# Substitution by substitution: a minibinder for a DUF2442 protein

The target is a bacterial DUF2442 domain-containing protein.

Target sequence: MSSLLRGSEAVDVAVTEDALTVTLSDGRCISAPLVWFPRLKSATASERADWELIGPGDGIHWPQVDEDVSVRWLLSGRC

Starting minibinder sequence: SEYYPEIDEDGYRAYLIRISDGVYDYYIYAVENGRESEPLFEGTIRFKKEYHIELFVRINIRIARAQQ

Here is the predicted structure of the unmutated complex.
Amino acid sequence: MSSLLRGSEAVDVAVTEDALTVTLSDGRCISAPLVWFPRLKSATASERADWELIGPGDGIHWPQVDEDVSVRWLLSGRC
Amino acid sequence: SEYYPEIDEDGYRAYLIRISDGVYDYYIYAVENGRESEPLFEGTIRFKKEYHIELFVRINIRIARAQQ
Repeated sequence: MSSLLRGSEAVDVAVTEDALTVTLSDGRCISAPLVWFPRLKSATASERADWELIGPGDGIHWPQVDEDVSVRWLLSGRC
Repeated sequence: SEYYPEIDEDGYRAYLIRISDGVYDYYIYAVENGRESEPLFEGTIRFKKEYHIELFVRINIRIARAQQ
């Protein structure tokens, strides 16, 4: 319970042709260009939809393409 | 409580101690010449899937490397 109330954690994920979008527990959405994630860029719709949360949502994992994305990395950086 | 096998990767070391079903205390260190730093990351986390332990360690090592 308390880990779900800490910081910003992923609760949902969407992959489009152009972007990875992650919805956080506090209601914010983070989008990043899909080209940053070549394994997701080259994946099928089924593979992209097959994601799971790491822990309470510290990260996202796509098992079929072995891609991981950190929420902390998305928030800290790139811009 | 029981220890998850020690993870050593890319000059970092992680310890995880199972404190209850699916719940771990974790400590991640930088290692230089066999010496552990101050903890870079520590906390308590619940995993729904045991194989996510190594993924969690991997994503945090990636962050630590980017900060160097």

Every structure and binding outcome described here is computed, not measured.

## F56→L and I63→L

With the starting design as the parent, how does leucine fare at these two helix positions?

Prediction: The pair is harmful, and the parent stays. In the parent, binder F56 rests against target I54 and D58, and binder I63 against target R72. Leucine keeps both sites hydrophobic, so shape may matter, but the candidate has no reliable bound structure to show how.

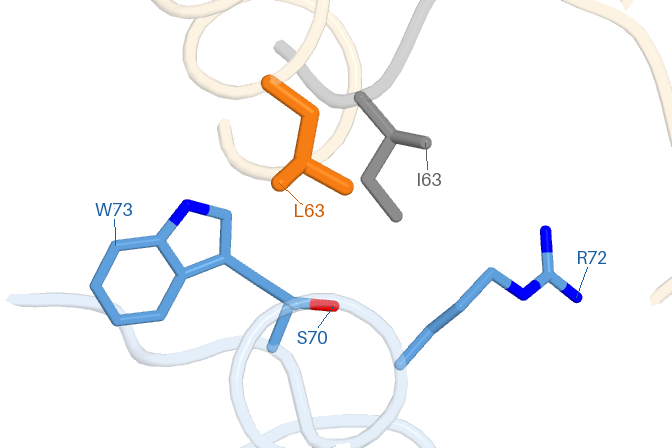
Binder I63→L, with the old side chain gray, the new one orange, and target S70, R72 and W73 blue. Here and below, any dashes link polar atoms that lie close in one sampled model; a bond that most other predictions lack is treated as absent in the text.

## Y51→T and R58→Y

What happens when the helix trades a tyrosine for threonine and an arginine for tyrosine?

Prediction: Modelled affinity is lower, so neither substitution is kept. Binder Y51 originally hydrogen-bonds to target E52, while binder R58 forms salt bridges with target D66 and D68. The candidate's placement is uncertain, but threonine may lack the reach, and tyrosine offers those acids no positive charge.

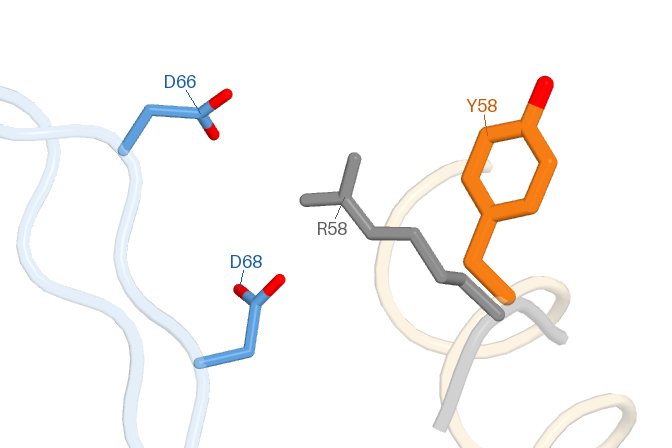
Binder R58→Y, overlaid on the parent's pose, with target D66 and D68.

## F41→Q and H52→R

How do flexible polar side chains compare with these rings?

Prediction: This candidate is less likely to bind, by the model, and is dropped. The parent's strand residue F41 leans on target R72. Its helix residue H52 hydrogen-bonds to target E52 and the L53 backbone while touching I54. Arginine might not fit there despite its suitable charge, although no dependable pose confirms this.

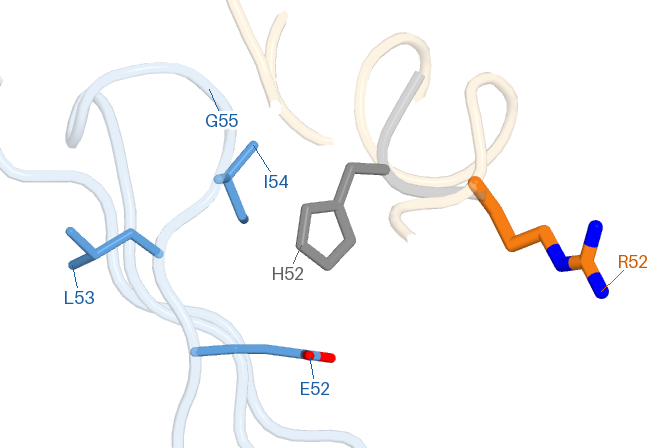
Binder H52→R, overlaid on the parent's pose, with target E52, L53, I54 and G55.

## L55→R and R62→K

What does extra positive charge on the helix do?

Prediction: The substitutions are harmful together, and the parent stands. Binder L55 lies against target I54 and H61, whereas binder R62 only grazes target D68. Burying a charge beside the target's isoleucine could be costly, but the model cannot place the candidate with confidence.

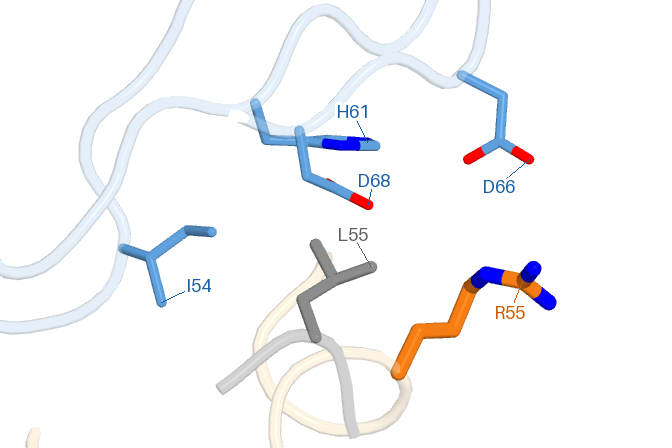
Binder L55→R, overlaid on the parent's pose, with target I54, H61, D66 and D68.

## K49→Q and F56→L

How does leucine at 56 fare alongside a neutral loop residue?

Prediction: Computed affinity is lower, and the candidate, whose pose is unresolved, is set aside. Glutamine cannot reproduce the salt bridge from binder K49 to target E52, and leucine offers target I54 less surface than phenylalanine does. Either loss could be responsible.

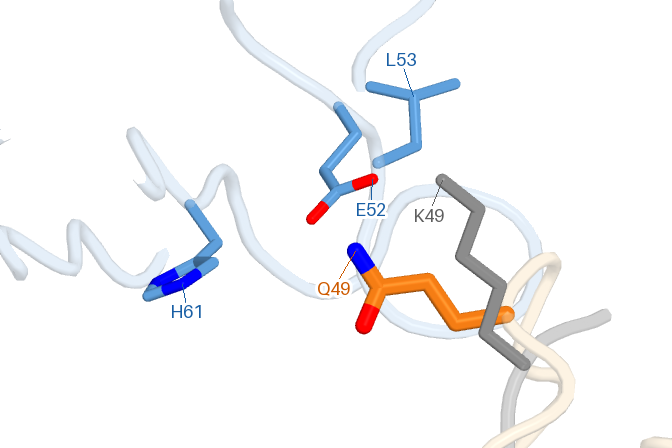
Binder K49→Q, overlaid on the parent's pose, with target E52, L53 and H61.

## I45→L and I63→Q

What follows from reshaping one isoleucine and making another polar?

Prediction: Binding becomes less likely, by the model, so both isoleucines stay. On the binder's fourth strand, I45 covers the target loop at G55 and P56, while binder I63 meets target R72. The substitutions may disturb this packing, though the new contacts cannot be established.

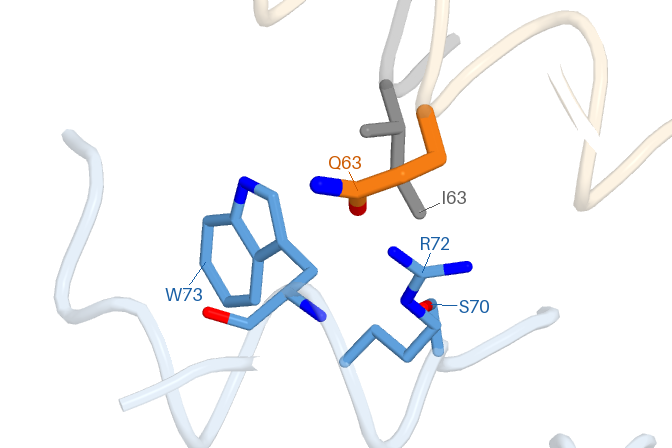
Binder I63→Q with target S70, R72 and W73.

## L55→H and F56→M

How do histidine and methionine serve at these adjacent helix positions?

Prediction: They are expected to be harmful and are not carried forward. Binder L55 and F56 both contact target I54 in the parent. A polar ring and a flexible chain may cover that hydrophobic residue less well, an inference with no trustworthy candidate structure behind it.

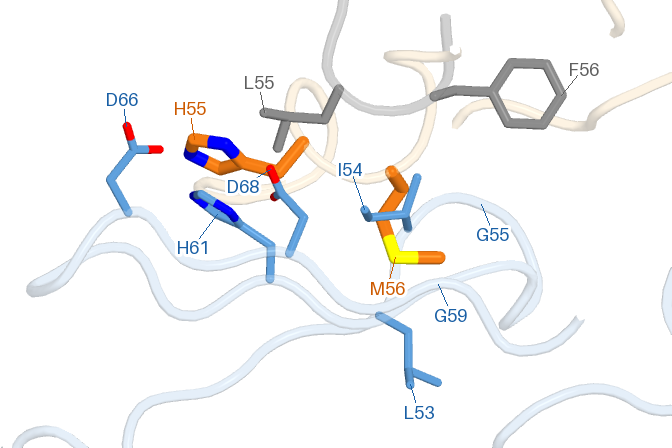
Binder L55→H and F56→M, overlaid on the parent's pose, with target residues including I54, H61 and D68.

## F41→L and N60→S

What if both of these side chains shrink?

Prediction: The pair is harmless but offers no clear gain, so the parent remains. Binder L41 only brushes target R72, where F41 packs against it, and binder S60 gives up the faint contact of N60 with the same arginine. This parent apparently depends little on those contacts.

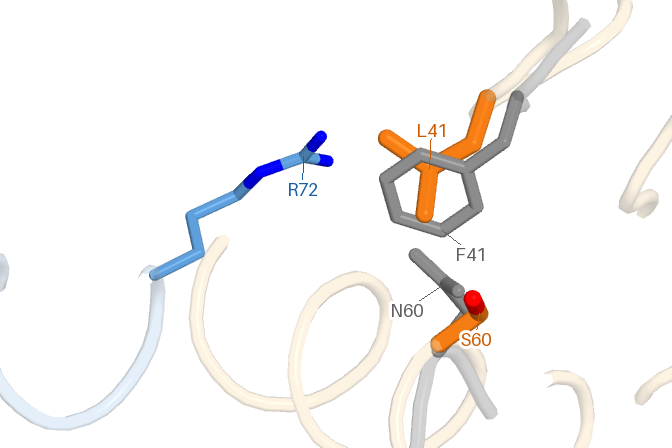
Binder F41→L and N60→S with target R72.

## R46→Y and H52→L

Do more hydrophobic residues suit these strand and helix sites?

Prediction: Modelled affinity is lower, and the parent is retained. Binder R46 merely skims target G55 and P56, but binder H52 hydrogen-bonds to target E52 and the L53 backbone. Leucine's side chain cannot do that, making it the likelier cause, though the substitutions are not separated and the pose is uncertain.

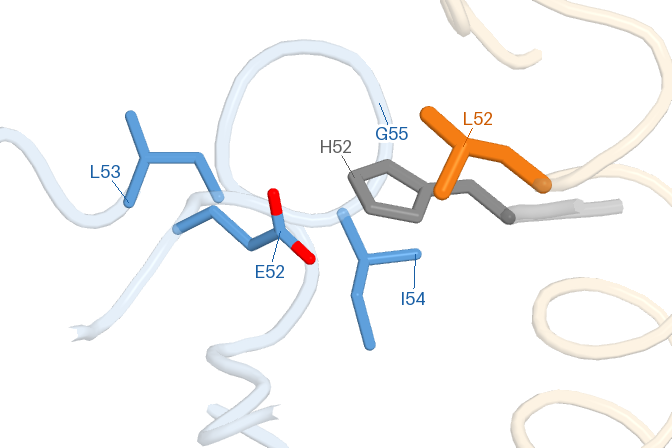
Binder H52→L, overlaid on the parent's pose, with target E52, L53, I54 and G55.

## P5→Y and I63→F

What comes of adding aromatic rings to the first strand and the helix?

Prediction: Computed affinity is far higher, and this candidate becomes the parent. Binder F63 keeps the contact of I63 with target R72 and also reaches target W73. Its broad ring plausibly suits both the flat end of arginine and the aromatic tryptophan. Binder position 5 has no lasting target contact before or after, but could contribute through the fold.

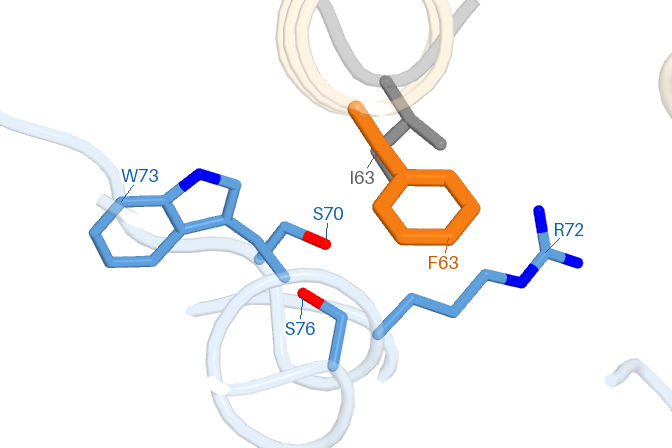
Binder I63→F with target S70, R72, W73 and S76.

## F41→L and N60→Q

How does the new parent respond to leucine at 41 and a longer amide at 60?

Prediction: The combination is very harmful and is discarded. Binder L41 loses most of the packing of F41 on target R72, while Q60 hydrogen-bonds to that arginine, as N60 does in this parent. Binder R58 and R62 even gain contacts with target D68, so the contacts do not readily explain so large a drop.

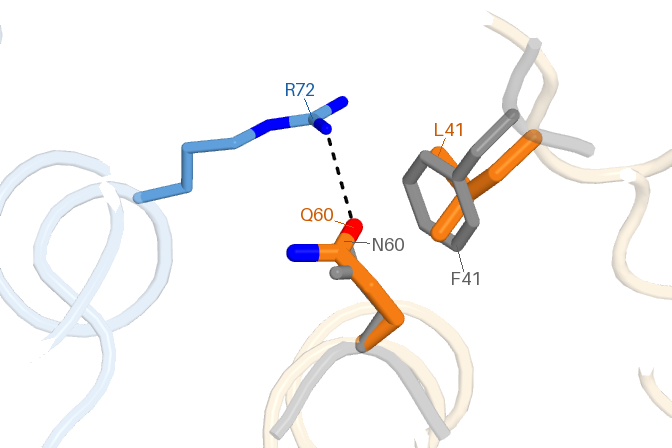
Binder N60→Q and F41→L with target R72.

## F41→Y and N60→L

What about tyrosine and leucine at the same sites?

Prediction: Expected affinity is about the same, and the parent is unchanged. Binder Y41 loses steady contact with the target, and binder I59 no longer touches target I54. Binder L60 replaces the hydrogen bond to target R72 with packing, which may compensate, since arginine has a hydrocarbon stem as well as a charged tip.

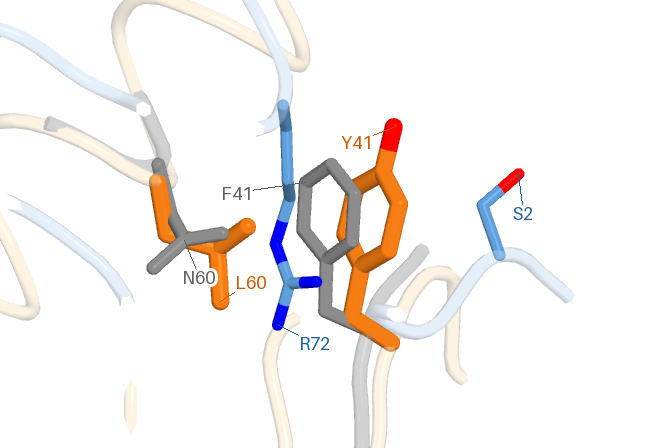
Binder N60→L and F41→Y with target S2 and R72.

## I45→L and R62→E

What is the effect of moving a branch on the strand and reversing a charge on the helix?

Prediction: The candidate is far less likely to bind, by the model, and is not kept. Binder L45 holds on to target P56 but loses G55. In this parent, R62 forms a salt bridge with target D68, whereas E62 makes no stable target contact. Repulsion from the acidic surface is a plausible contributor.

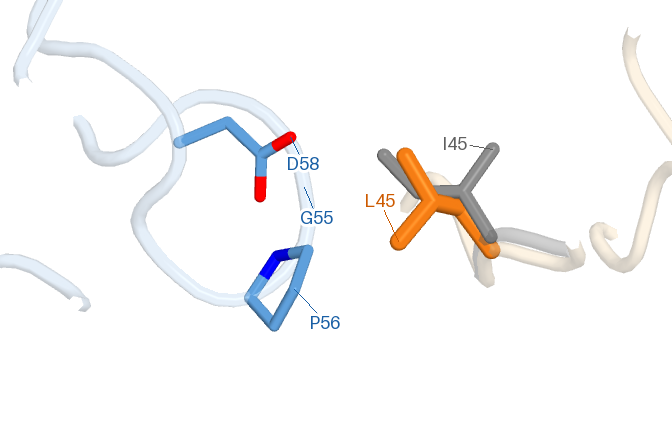
Binder I45→L with target G55, P56 and D58.

## K49→H and N60→D

How does a histidine in the loop combine with an acid on the helix?

Prediction: Modelled affinity is much lower, so the parent stays. Mostly neutral histidine is a poor stand-in for binder K49 in its salt bridge with target E52. Aspartate might seem a natural successor to binder N60, which hydrogen-bonds to target R72, but no convincing complex emerges to support that pairing.

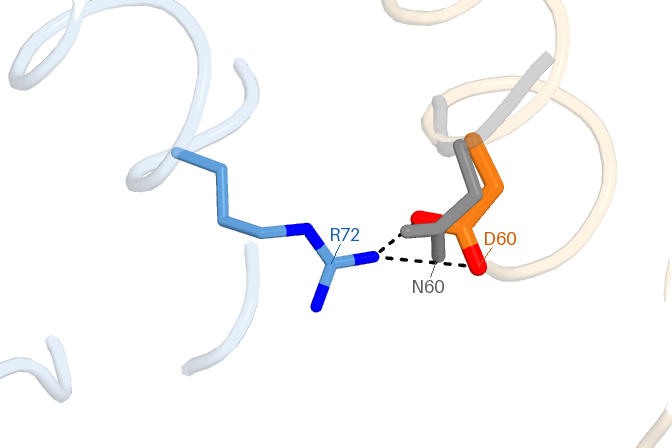
Binder N60→D with target R72.

## F41→I and N60→D

What if the aspartate comes with isoleucine at 41 instead?

Prediction: This pair is also very harmful and is dropped. It replaces binder F41 and N60, both partners of target R72, and leaves the binding pose in doubt. Aspartate is suspect because this candidate and the previous one share it, but it is never tested alone.

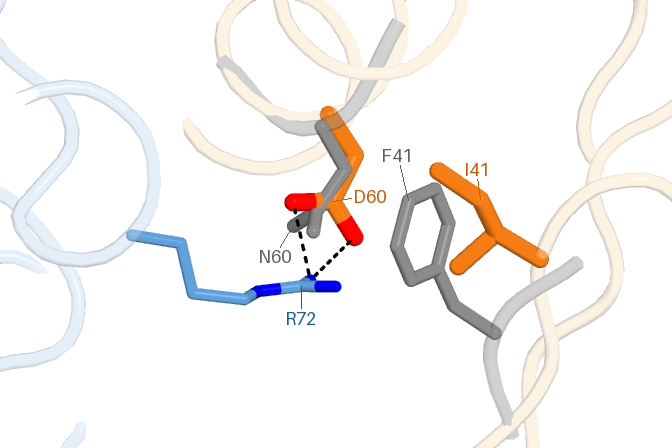
Binder N60→D and F41→I with target R72.

## E2→P and K49→N

How do these two loop substitutions play out?

Prediction: By the model, binding is less likely, and neither is adopted. Binder position 2 has no steady target contact as either residue. Shorter, uncharged N49 loses the salt bridge of K49 with target E52 and gains nothing in return, which is the more direct explanation.

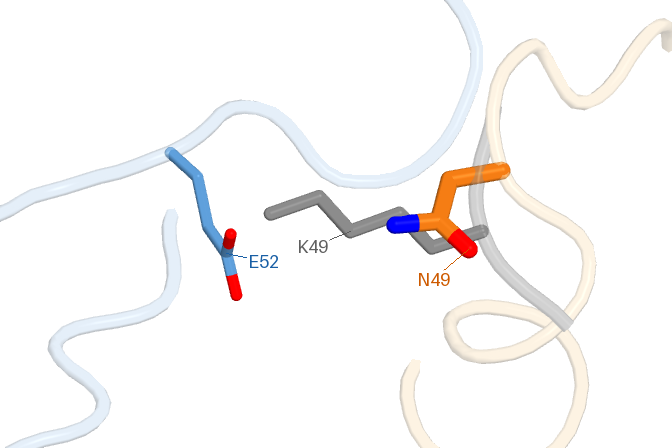
Binder K49→N with target E52.

## L55→S and I61→V

What happens when two helix residues get smaller and one turns polar?

Prediction: The pair is very helpful, and this candidate becomes the parent. Where binder L55 packs against target I54 and H61, S55 still touches I54 and hydrogen-bonds to target H61 and D68. Binder position 61 makes no steady target contact either way.

Packing also appears between binder Y51 and target E52, binder R58 and target D68, and binder I59 and target D58, although binder R62 loses its salt bridge with target D68. Serine may let the helix settle closer while satisfying polar neighbors, but its effect is not isolated from the valine's.

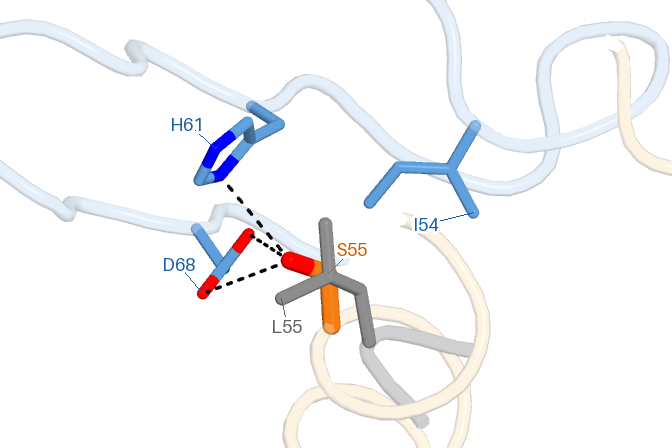
Binder L55→S with target I54, H61 and D68.

## S55→I and F63→N

What if position 55 becomes hydrophobic while 63 becomes polar?

Prediction: Computed affinity is far lower, and the parent stands. Binder I55 presses on target I54, H61 and D68 without serine's hydrogen bonds. Binder N63 hydrogen-bonds to target S70 but gives up the ring's packing on target R72 and W73. The packing recently gained by binder Y51, R58 and I59 disappears too. A restored salt bridge from binder R62 to target D68 and contact from binder H52 to target I54 apparently cannot make up for this.

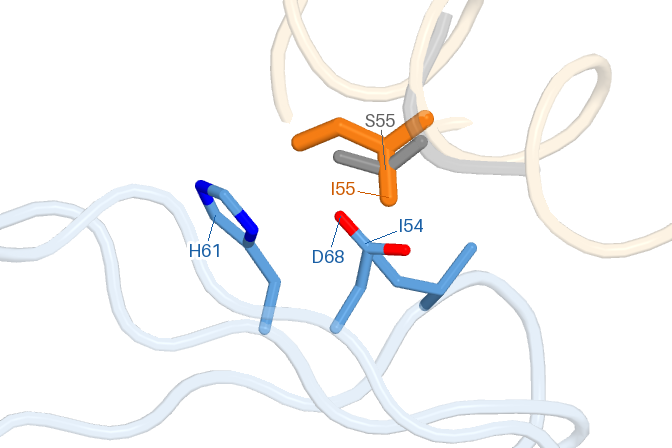
Binder S55→I with target I54, H61 and D68.

## F63→E and A66→S

How do an acid and a hydroxyl fare toward the end of the helix?

Prediction: They are very harmful together and are not kept. Binder E63 still lies against target R72 but lacks the contact of F63 with target W73, which binder position 66 only grazes as either residue. Binder F56 and R58 also lose packing on target D58 and D68, respectively. This patch seems to favor a broad ring over a complementary charge.

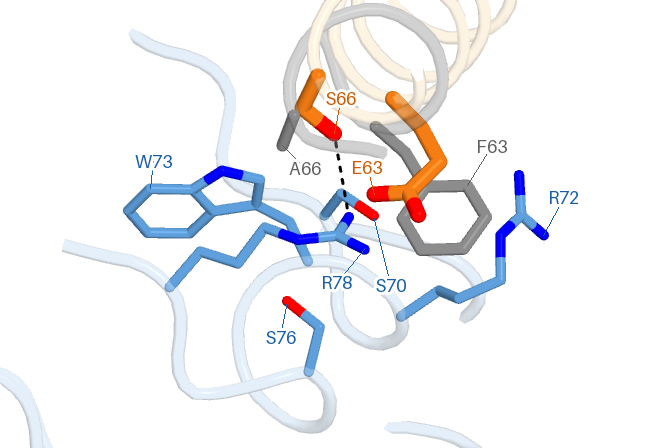
Binder F63→E and A66→S with target S70, R72, W73, S76 and R78.

## What this target wants from a binder

The best design carries P5→Y, L55→S, I61→V and I63→F. Its predicted affinity is far higher than the starting design's, and its interface is modelled with confidence.

Final sequence: SEYYYEIDEDGYRAYLIRISDGVYDYYIYAVENGRESEPLFEGTIRFKKEYHIESFVRINVRFARAQQ

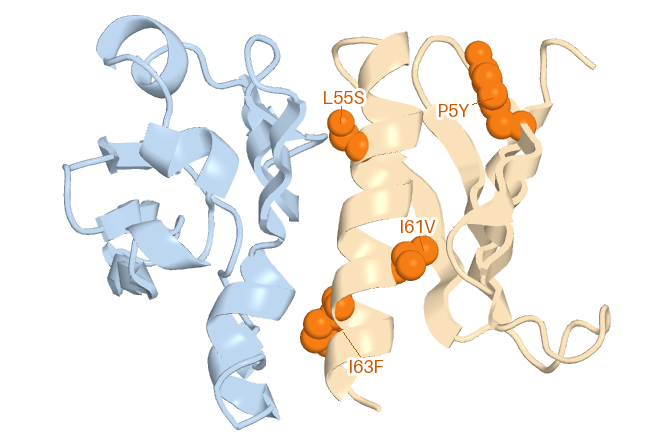
The final complex, with the target pale blue, the binder pale orange, and side chains that differ from the start as orange spheres.

The predictions favor a binder helix lying across the target's strands and reaching its helix. They point to an aromatic ring at binder position 63, against target R72 and W73, and a small hydrogen-bonding residue at binder position 55, beside target I54, H61 and D68. Because every substitution comes with a partner, these single-position preferences are inferences.

Hydrophobic binder F56 and I59 cover target I54 and its surroundings, and binder I45 fits the target loop at G55 and P56. The target's acids appear to want polar or positive partners: binder K49, Y51 and H52 surround target E52, binder R58 pairs with target D66 and D68, and binder R62 ends up pairing with target E67. Binder F41 and N60 flank target R72, where tyrosine and leucine together are tolerated.

The predictions argue against polar residues at binder position 63, bulky polar ones at 55, acids at 60 or 62, removing the positive charge at 49 or 58, and replacing I45, H52 or F56. They also favor rechecking any tolerated substitution in context: F41→L appears in a harmless pair on one parent and a very harmful pair on another.